Mutations in a minibinder against an Azospirillum gamma-glutamylcyclotransferase family protein

Target sequence: MDAENRLAVYGTLRLGQPNWRRLLGAAHHLGTHGLDGFRLYDGGSFPYAVPSAGSRIVVDLFAIDAAMLKACDWLEGHPDHYRRRRVVVAGQGAWLYCVEEAAGRPPIAHGDWLRHSRAPAGAA

Starting binder, 67 residues: NLEEDVRNMSESELEIFYMVDGLGGHKKMSKKEFLKRYPGVSKASLNRILFLGRIRYLDELAEKKAQ

The predicted pose of the binder on its target:
């Protein structure tokens, strides 16, 4: 059993967001950082991150335990929906839930779900 | 918004969530099995239903613990 894991999150698990309250409220927050190599896509009420060279997303980084990882795996439907992979955030290894394809969803060019979620409907 | 979508899940959507995740007395059914049996439901719709259903289930568990 791992004594410590890190999770980089970009959507509903971001600090202060609804799924953060549900699953990560006891986790130690290790800051907000940029992560190169992914592009963010709008899934409606939640986003998707897709591997994409030259793109960048905004993540919150958390120190989590095995129980938190298991709960997040269940919520995210890993591995049947999102699949987690190893990434490096602020020089530290972490898990990130992502999908392989955008599947026709609109991109979020600035890569920040919280900024996107606050935008008025119809904003370009 | 996420919270509104969770609150507004239909009875049919909740039943699908229970069937696939094996809750409420249901025997778990994989996503692949479900999509074969119910081809009118897209993979995208099923993924959304499961995500929202899991959130709703977490809220129900938390509410029971608070009581």
């Amino acid at each position: 059993m791992d004594a410590e894991n890190r999770l980089a999150v970009y959507g509903t698990l971001r600090l202060g967001q609804p799924n953060w309250r549900r699953l990560l409220g006891a986790a130690h927050h290790l800051g907000t950082h940029g992560l190169d190599g992914f592009r963010l896509y709008d899934g409606g009420s939640f986003p998707y991150a897709v591997p994409s060279a030259g793109s960048r997303i905004v993540v919150d980084l958390f120190a989590i335990d095995a129980a938190m990882l298991k709960a997040c795996d269940w919520l995210e439907g890993h591995p049947d929906h999102y699949r987690r992979r190893r990434v490096v955030v602020a020089g530290q290894g972490a898990w990130l839930y992502c999908v392989e394809e955008a599947a026709g969803r609109p991109p979020i060019a600035h890569g920040d779900w919280l900024r996107h979620s606050r935008a008025p409907a119809g904003a370009a | 918004n996420l919270e509104e979508d969770v609150r507004n899940m239909s009875e049919s959507e909740l039943e699908i969530f229970y069937m696939v995740d094996g809750l409420g007395g249901h025997k778990k059914m994989s996503k692949k099995e479900f999509l074969k049996r119910y081809p009118g439901v897209s993979k995208a719709s099923l993924n959304r239903i499961l995500f929202l259903g899991r959130i709703r289930y977490l809220d129900e568990l938390a509410e029971k613990k608070a009581q």

The site on this gamma-glutamylcyclotransferase family protein combines helical residues (Pro18, Asn19, Arg22, Leu23, Trp74, Leu75) with loop residues (Thr12, Ser45, Phe46, Asp80, His81). The starting binder meets it mainly through helices 1 and 4, while its Lys31, in helix 3, reaches target Asp80. All structures and binding outcomes here come from computation, not experiment. Each mutant is made from and compared with the parent, meaning the best design so far.

1. Threonine in place of Asn47, in binder helix 4, is expected to give a weaker binder. Both side chains rest against target His81, but in the mutant, binder Lys31 loses its packing and backbone hydrogen bond with target Asp80, and binder Arg48 leaves target Phe46. The shorter, branched threonine may seat this part of the helix differently. The parent stays.

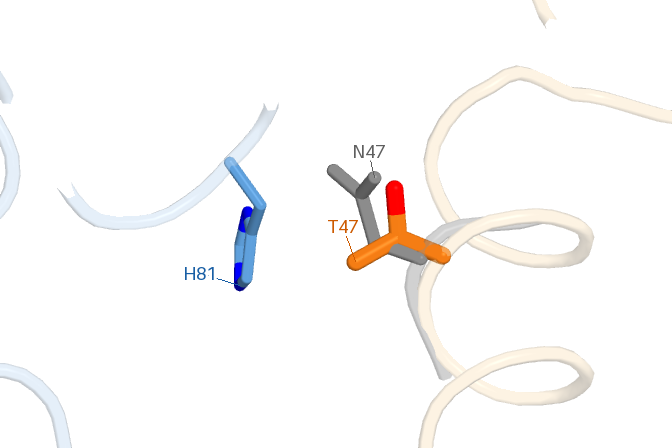
Threonine (new side chain, orange) in place of binder Asn47 (old side chain, gray), with target His81 (blue). Only one of the repeated predictions is pictured each time, with dashes for its possible hydrogen bonds; the discussion ignores those that don't recur across predictions.

2. With glutamate in place of Leu2, in binder helix 1, computed binding goes down sharply. The leucine lies against target Thr12, Pro18 and Ser45, whereas the mutant cannot be placed reliably on the target. This uncharged patch probably offers little to repay the cost of stripping water from a carboxylate. Leu2 is retained.

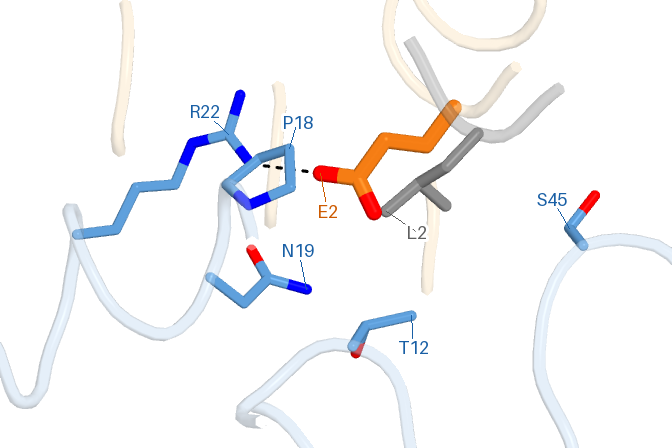
Glutamate in place of binder Leu2, with target Thr12, Pro18, Asn19, Arg22 and Ser45.

3. Phenylalanine in place of Arg54, in helix 4, makes the design far less likely to bind, by the model. The parent's arginine packs against target Trp74 and Leu75; no dependable complex emerges for the mutant. Arginine can lay its flexible stem along nonpolar groups while keeping its charged tip in water, an arrangement a rigid ring presumably cannot copy. The mutation is dropped.

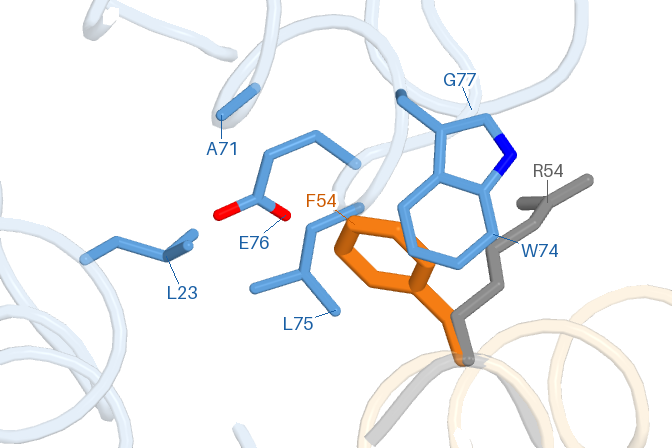
Phenylalanine in place of binder Arg54, laid onto the parent's pose, with target residues including Trp74 and Leu75.

4. Phenylalanine in place of Leu2, together with leucine in place of Phe51 in helix 4, is expected to give a much weaker binder. Phe2 keeps target Thr12 and Pro18 but trades Ser45 for Asn19 and Phe46. Leu51 keeps target Phe46 and exchanges Leu75 for Glu76, His81 and Tyr82. Binder Leu52 and Ile55 also reach Phe46, while binder Arg48 leaves it and Lys31 stops packing against target Asp80. The rearrangement suggests a poorer fit despite the new contacts, but neither mutation can be blamed individually. Neither is kept.

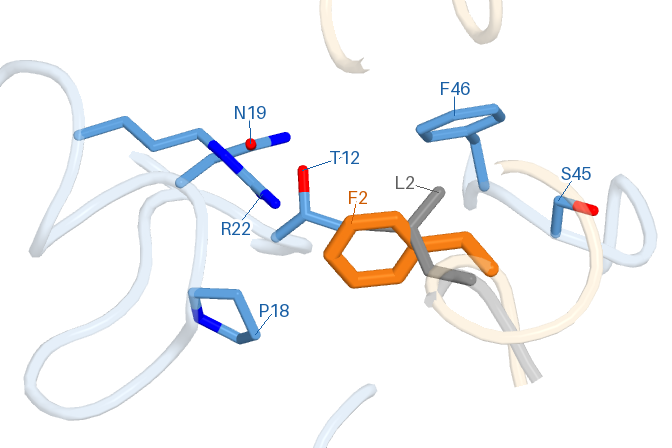
Phenylalanine in place of binder Leu2, with target residues including Thr12, Pro18, Asn19 and Phe46.

5. Phenylalanine in place of Ile55, in helix 4, lowers computed binding steeply. The isoleucine sits against target Asn19 and Arg22, and with the ring there the model finds no convincing arrangement of the two proteins. The space beside this target helix is probably too tight for an aromatic side chain. The parent is unchanged.

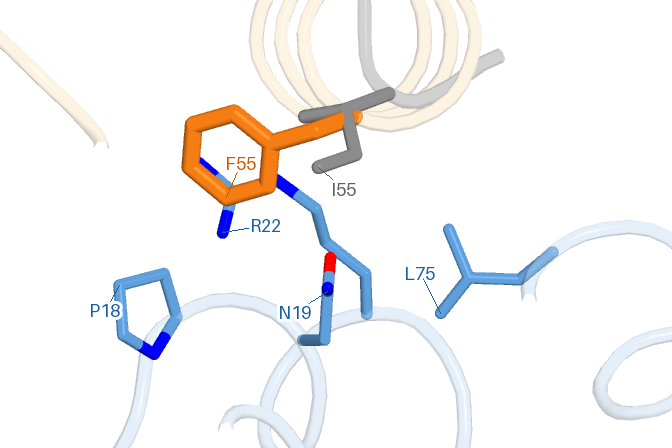
Phenylalanine in place of binder Ile55, with target Pro18, Asn19, Arg22 and Leu75.

6. With arginine in place of Glu3, in helix 1, the design is much less likely to bind, by the model. Glu3 packs against target Pro18 and forms a salt bridge with target Arg22, whereas Arg3 holds no lasting contact. Binder Arg54 gains a hydrogen bond to the backbone of target Trp74. The charge reversal removes an attraction and probably adds repulsion from Arg22, so Glu3 stays.

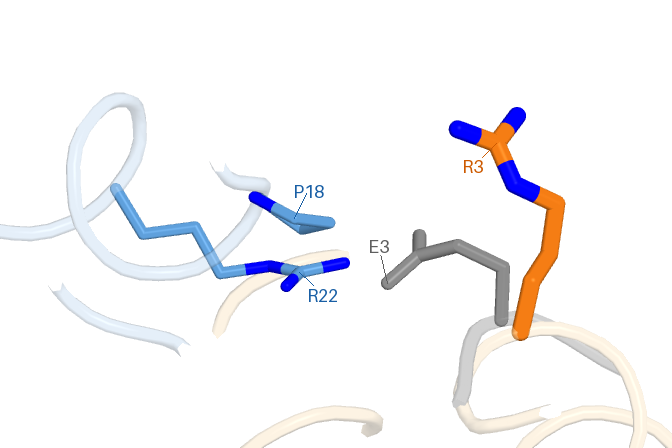
Arginine in place of binder Glu3, with target Pro18 and Arg22.

7. Aspartate in place of Ala44, in helix 4, is expected to give a stronger binder. The alanine only grazes Arg105, on a target loop, but the aspartate forms a salt bridge with it. The gain plausibly comes from pairing a nearby positive charge without disturbing the other contacts. This mutant becomes the parent.

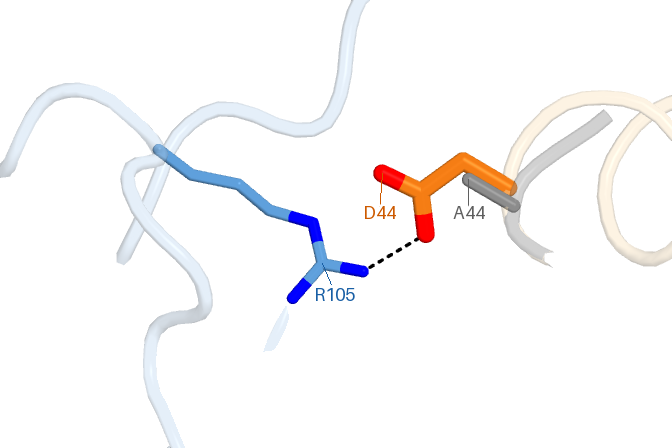
Aspartate in place of binder Ala44, with target Arg105.

8. Tyrosine in place of Phe51 leaves computed binding about level. The ring still packs against target Phe46 and Leu75, and the added hydroxyl allows hydrogen bonds to target Thr12 and Asn19. Those bonds may merely replace ones the same groups would make with water. The parent keeps Phe51.

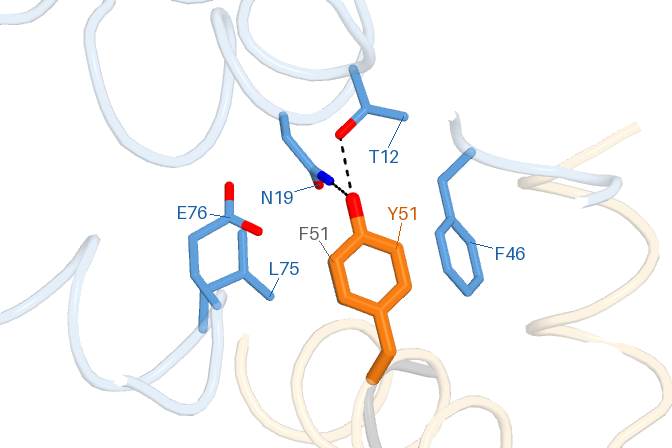
Tyrosine in place of binder Phe51, with target Thr12, Asn19, Phe46, Leu75 and Glu76.

9. With tyrosine in place of Asp21, in binder helix 2, computed binding goes down. The aspartate scarcely reaches target Trp74, while the tyrosine packs against it. Binder Arg54 gains hydrogen bonds to the target backbone at Trp74 and Leu75 and touches Gly77, but binder Ile55 loses target Asn19. The larger side chain may shift how helix 4 sits, although the contacts alone do not account for the decline. Asp21 remains.

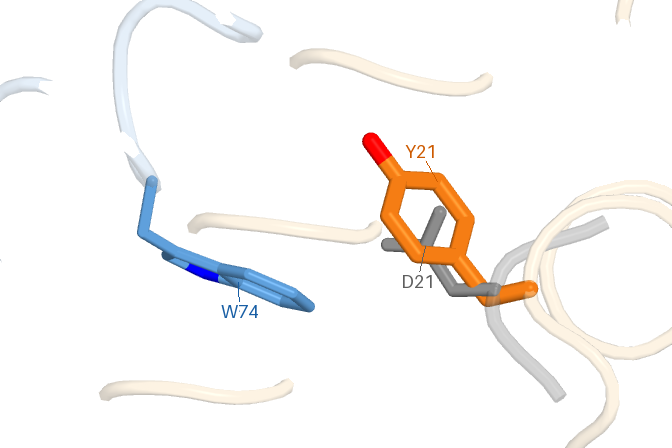
Tyrosine in place of binder Asp21, with target Trp74.

10. Glutamate in place of Asp59, in helix 4, is expected to give a far weaker binder. The salt bridge to target Arg22 survives, and the longer side chain adds packing against that residue, so the contacts offer no clear explanation. One possibility is that the extra methylene makes the charge pair geometrically awkward. The mutation is not adopted.

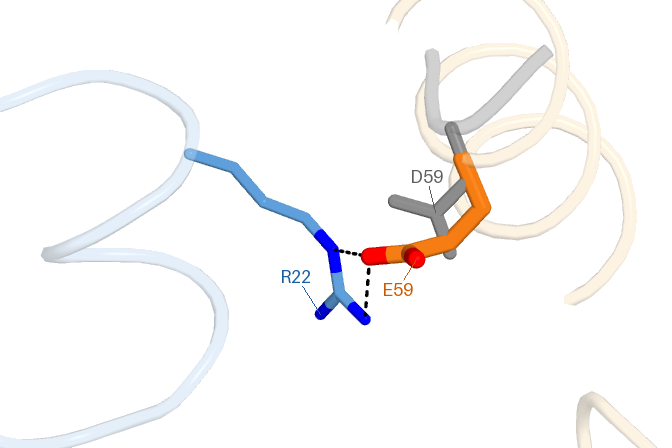
Glutamate in place of binder Asp59, with target Arg22.

11. Valine in place of Ile55, combined with alanine in place of Lys65 near the end of helix 4, makes the design more likely to bind, by the model. Val55 keeps target Arg22 but no longer reaches Asn19, and neither residue at binder position 65 contacts the target consistently. Binder Leu2 loses target Ser45, and binder Arg48 loses target Phe46. Relief of crowding at position 55 is a plausible cause, but the two mutations are not separated here. Both pass into the new parent.

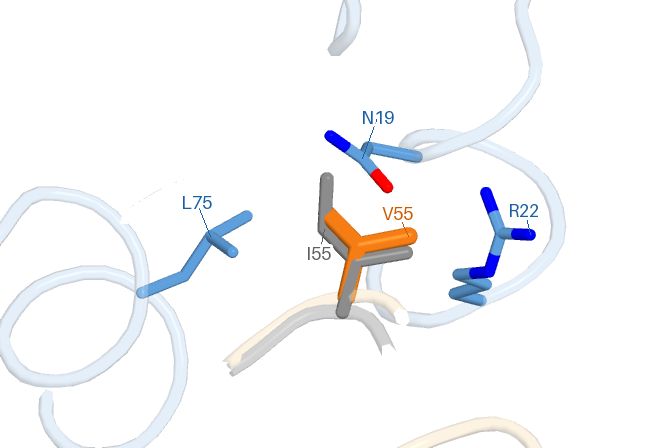
Valine in place of binder Ile55, with target Asn19, Arg22 and Leu75.

12. Tyrosine in place of Asp21, now in the parent carrying Val55 and Ala65, sends computed binding far down. As in mutant 9, the ring packs against target Trp74, and binder Arg54 gains the same backbone hydrogen bonds and the contact with target Gly77. No contact is lost this time, which leaves the decline unexplained, but tyrosine is disfavored in both backgrounds. The parent stands.

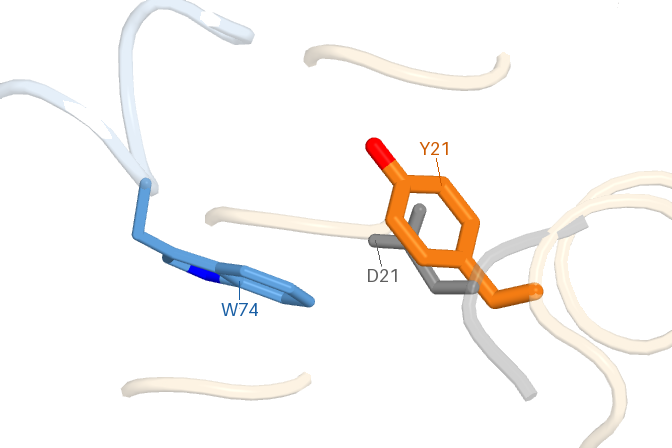
Tyrosine in place of binder Asp21, with target Trp74.

13. With leucine in place of Tyr57, in helix 4, the mutant is expected to be a much weaker binder. Both residues pack against target Trp74, so the difference is not a change of partner. A broad aromatic ring may complement the indole better than a branched aliphatic group does. Tyr57 is kept.

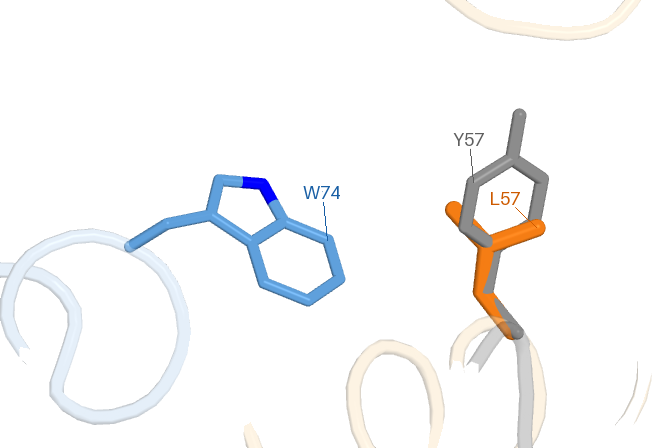
Leucine in place of binder Tyr57, with target Trp74.

14. Isoleucine in place of Glu3, along with glutamate in place of Asp21, leaves the design far less likely to bind, by the model. Ile3 preserves packing against target Pro18 but cannot form the salt bridge to Arg22. Glu21 hydrogen bonds to target Trp74, binder Arg54 again bonds to the backbone of Trp74 and Leu75, and binder Phe51 loses Leu75. The missing salt bridge echoes mutant 6, but lengthening residue 21 also echoes mutants 9 and 12, so either could be responsible. Both are discarded.

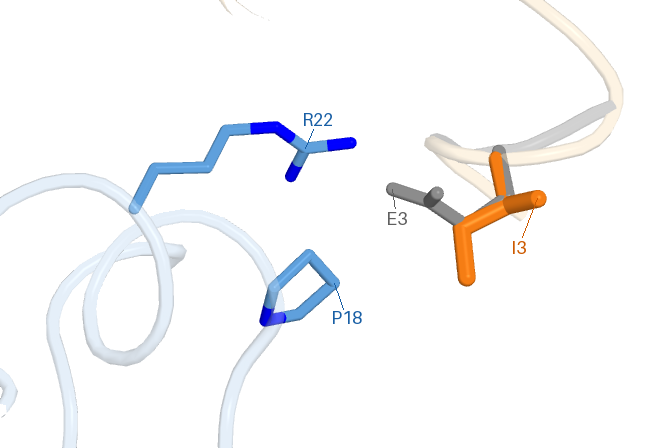
Isoleucine in place of binder Glu3, with target Pro18 and Arg22.

15. With alanine in place of Val55, computed binding goes up. Alanine still packs against target Arg22, and the binder backbone at this position now accepts a hydrogen bond from it. Binder Phe17, in helix 2, gains target Trp74, while binder Phe51 loses target Leu75. The smaller side chain probably gives Arg22 access to the main chain and lets the surfaces settle closer. This mutant is the new parent.

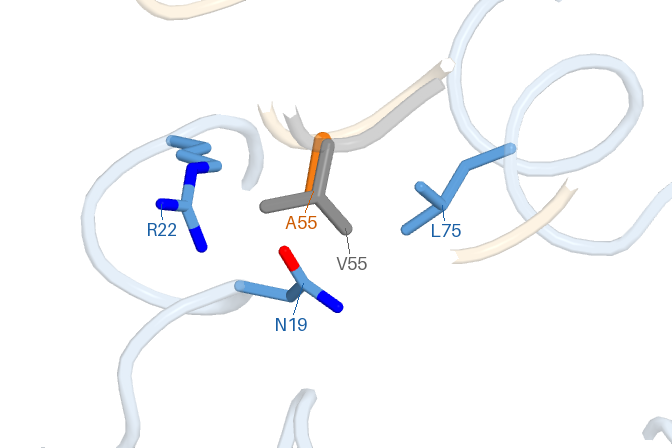
Alanine in place of binder Val55, with target Asn19, Arg22 and Leu75.

16. Lysine in place of Ala55 is expected to give a far weaker binder. Where alanine offers packing and a backbone hydrogen bond to target Arg22, the lysine mutant has no trustworthy bound structure. A long, positive side chain probably both crowds and repels the arginine, consistent with the limited room inferred from mutant 5. Ala55 stays.

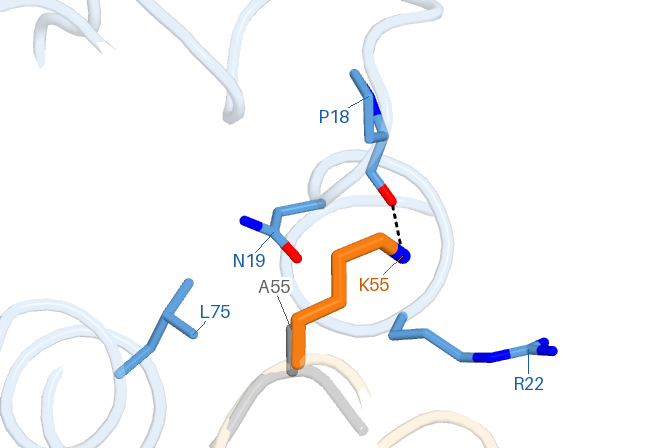
Lysine in place of binder Ala55, with target Pro18, Asn19, Arg22 and Leu75.

17. Tyrosine in place of Val6, in helix 1, reduces computed binding greatly. The valine just brushes target Arg22, and the tyrosine finds no stable partner on the target. Binder Ala55 loses both its packing and its hydrogen bond with Arg22, and binder Phe17 leaves target Trp74, although binder Asp5 and Phe51 gain packing with target Ser45 and Thr12, respectively. The bulky ring may disturb the fit around Arg22. The parent is retained.

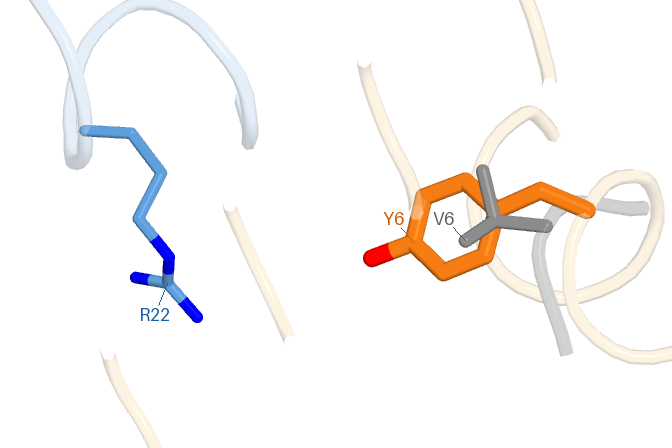
Tyrosine in place of binder Val6, with target Arg22.

The best design overall is mutant 15, which differs from the start by Asp44, Ala55 and Ala65. It has a confidently modelled interface and is expected to be a much stronger binder than the starting design.

Final sequence: NLEEDVRNMSESELEIFYMVDGLGGHKKMSKKEFLKRYPGVSKDSLNRILFLGRARYLDELAEKAAQ

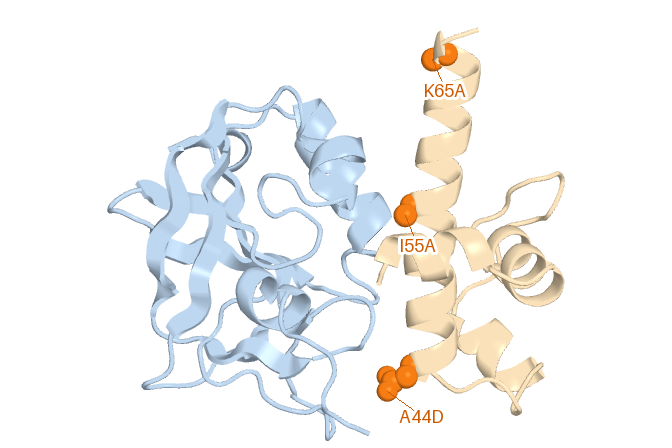
The final complex, with the target in pale blue, the binder in pale orange and side chains that differ from the start as orange spheres.

The predictions favor a binder that offers acidic partners to the target's arginines: Glu3 and the short Asp59 for Arg22, and Asp44 for Arg105. They also favor a small residue at binder position 55, with alanine the best of those tried, leaving the backbone open to Arg22. Target Trp74 is met by binder Phe17, Arg54, Tyr57 and Leu58, with arginine preferred to phenylalanine at 54 and tyrosine to leucine at 57. Binder Leu2 suits target Thr12 and Pro18, and either phenylalanine or tyrosine at 51 suits target Phe46. Binder Asn47 is preferred to threonine beside target His81, while binder Asp5 and Lys31 supply hydrogen bonds to target Ser45 and the Asp80 backbone.

The predictions disfavor positive charge or aromatic bulk next to target Arg22, glutamate at binder position 2 or 59, and tyrosine at 21. Additional contacts are not a sufficient guide: the extra hydrogen bonds of binder Tyr51 bring no computed gain, and those from binder Arg54 to the target backbone appear only in mutants expected to bind more weakly.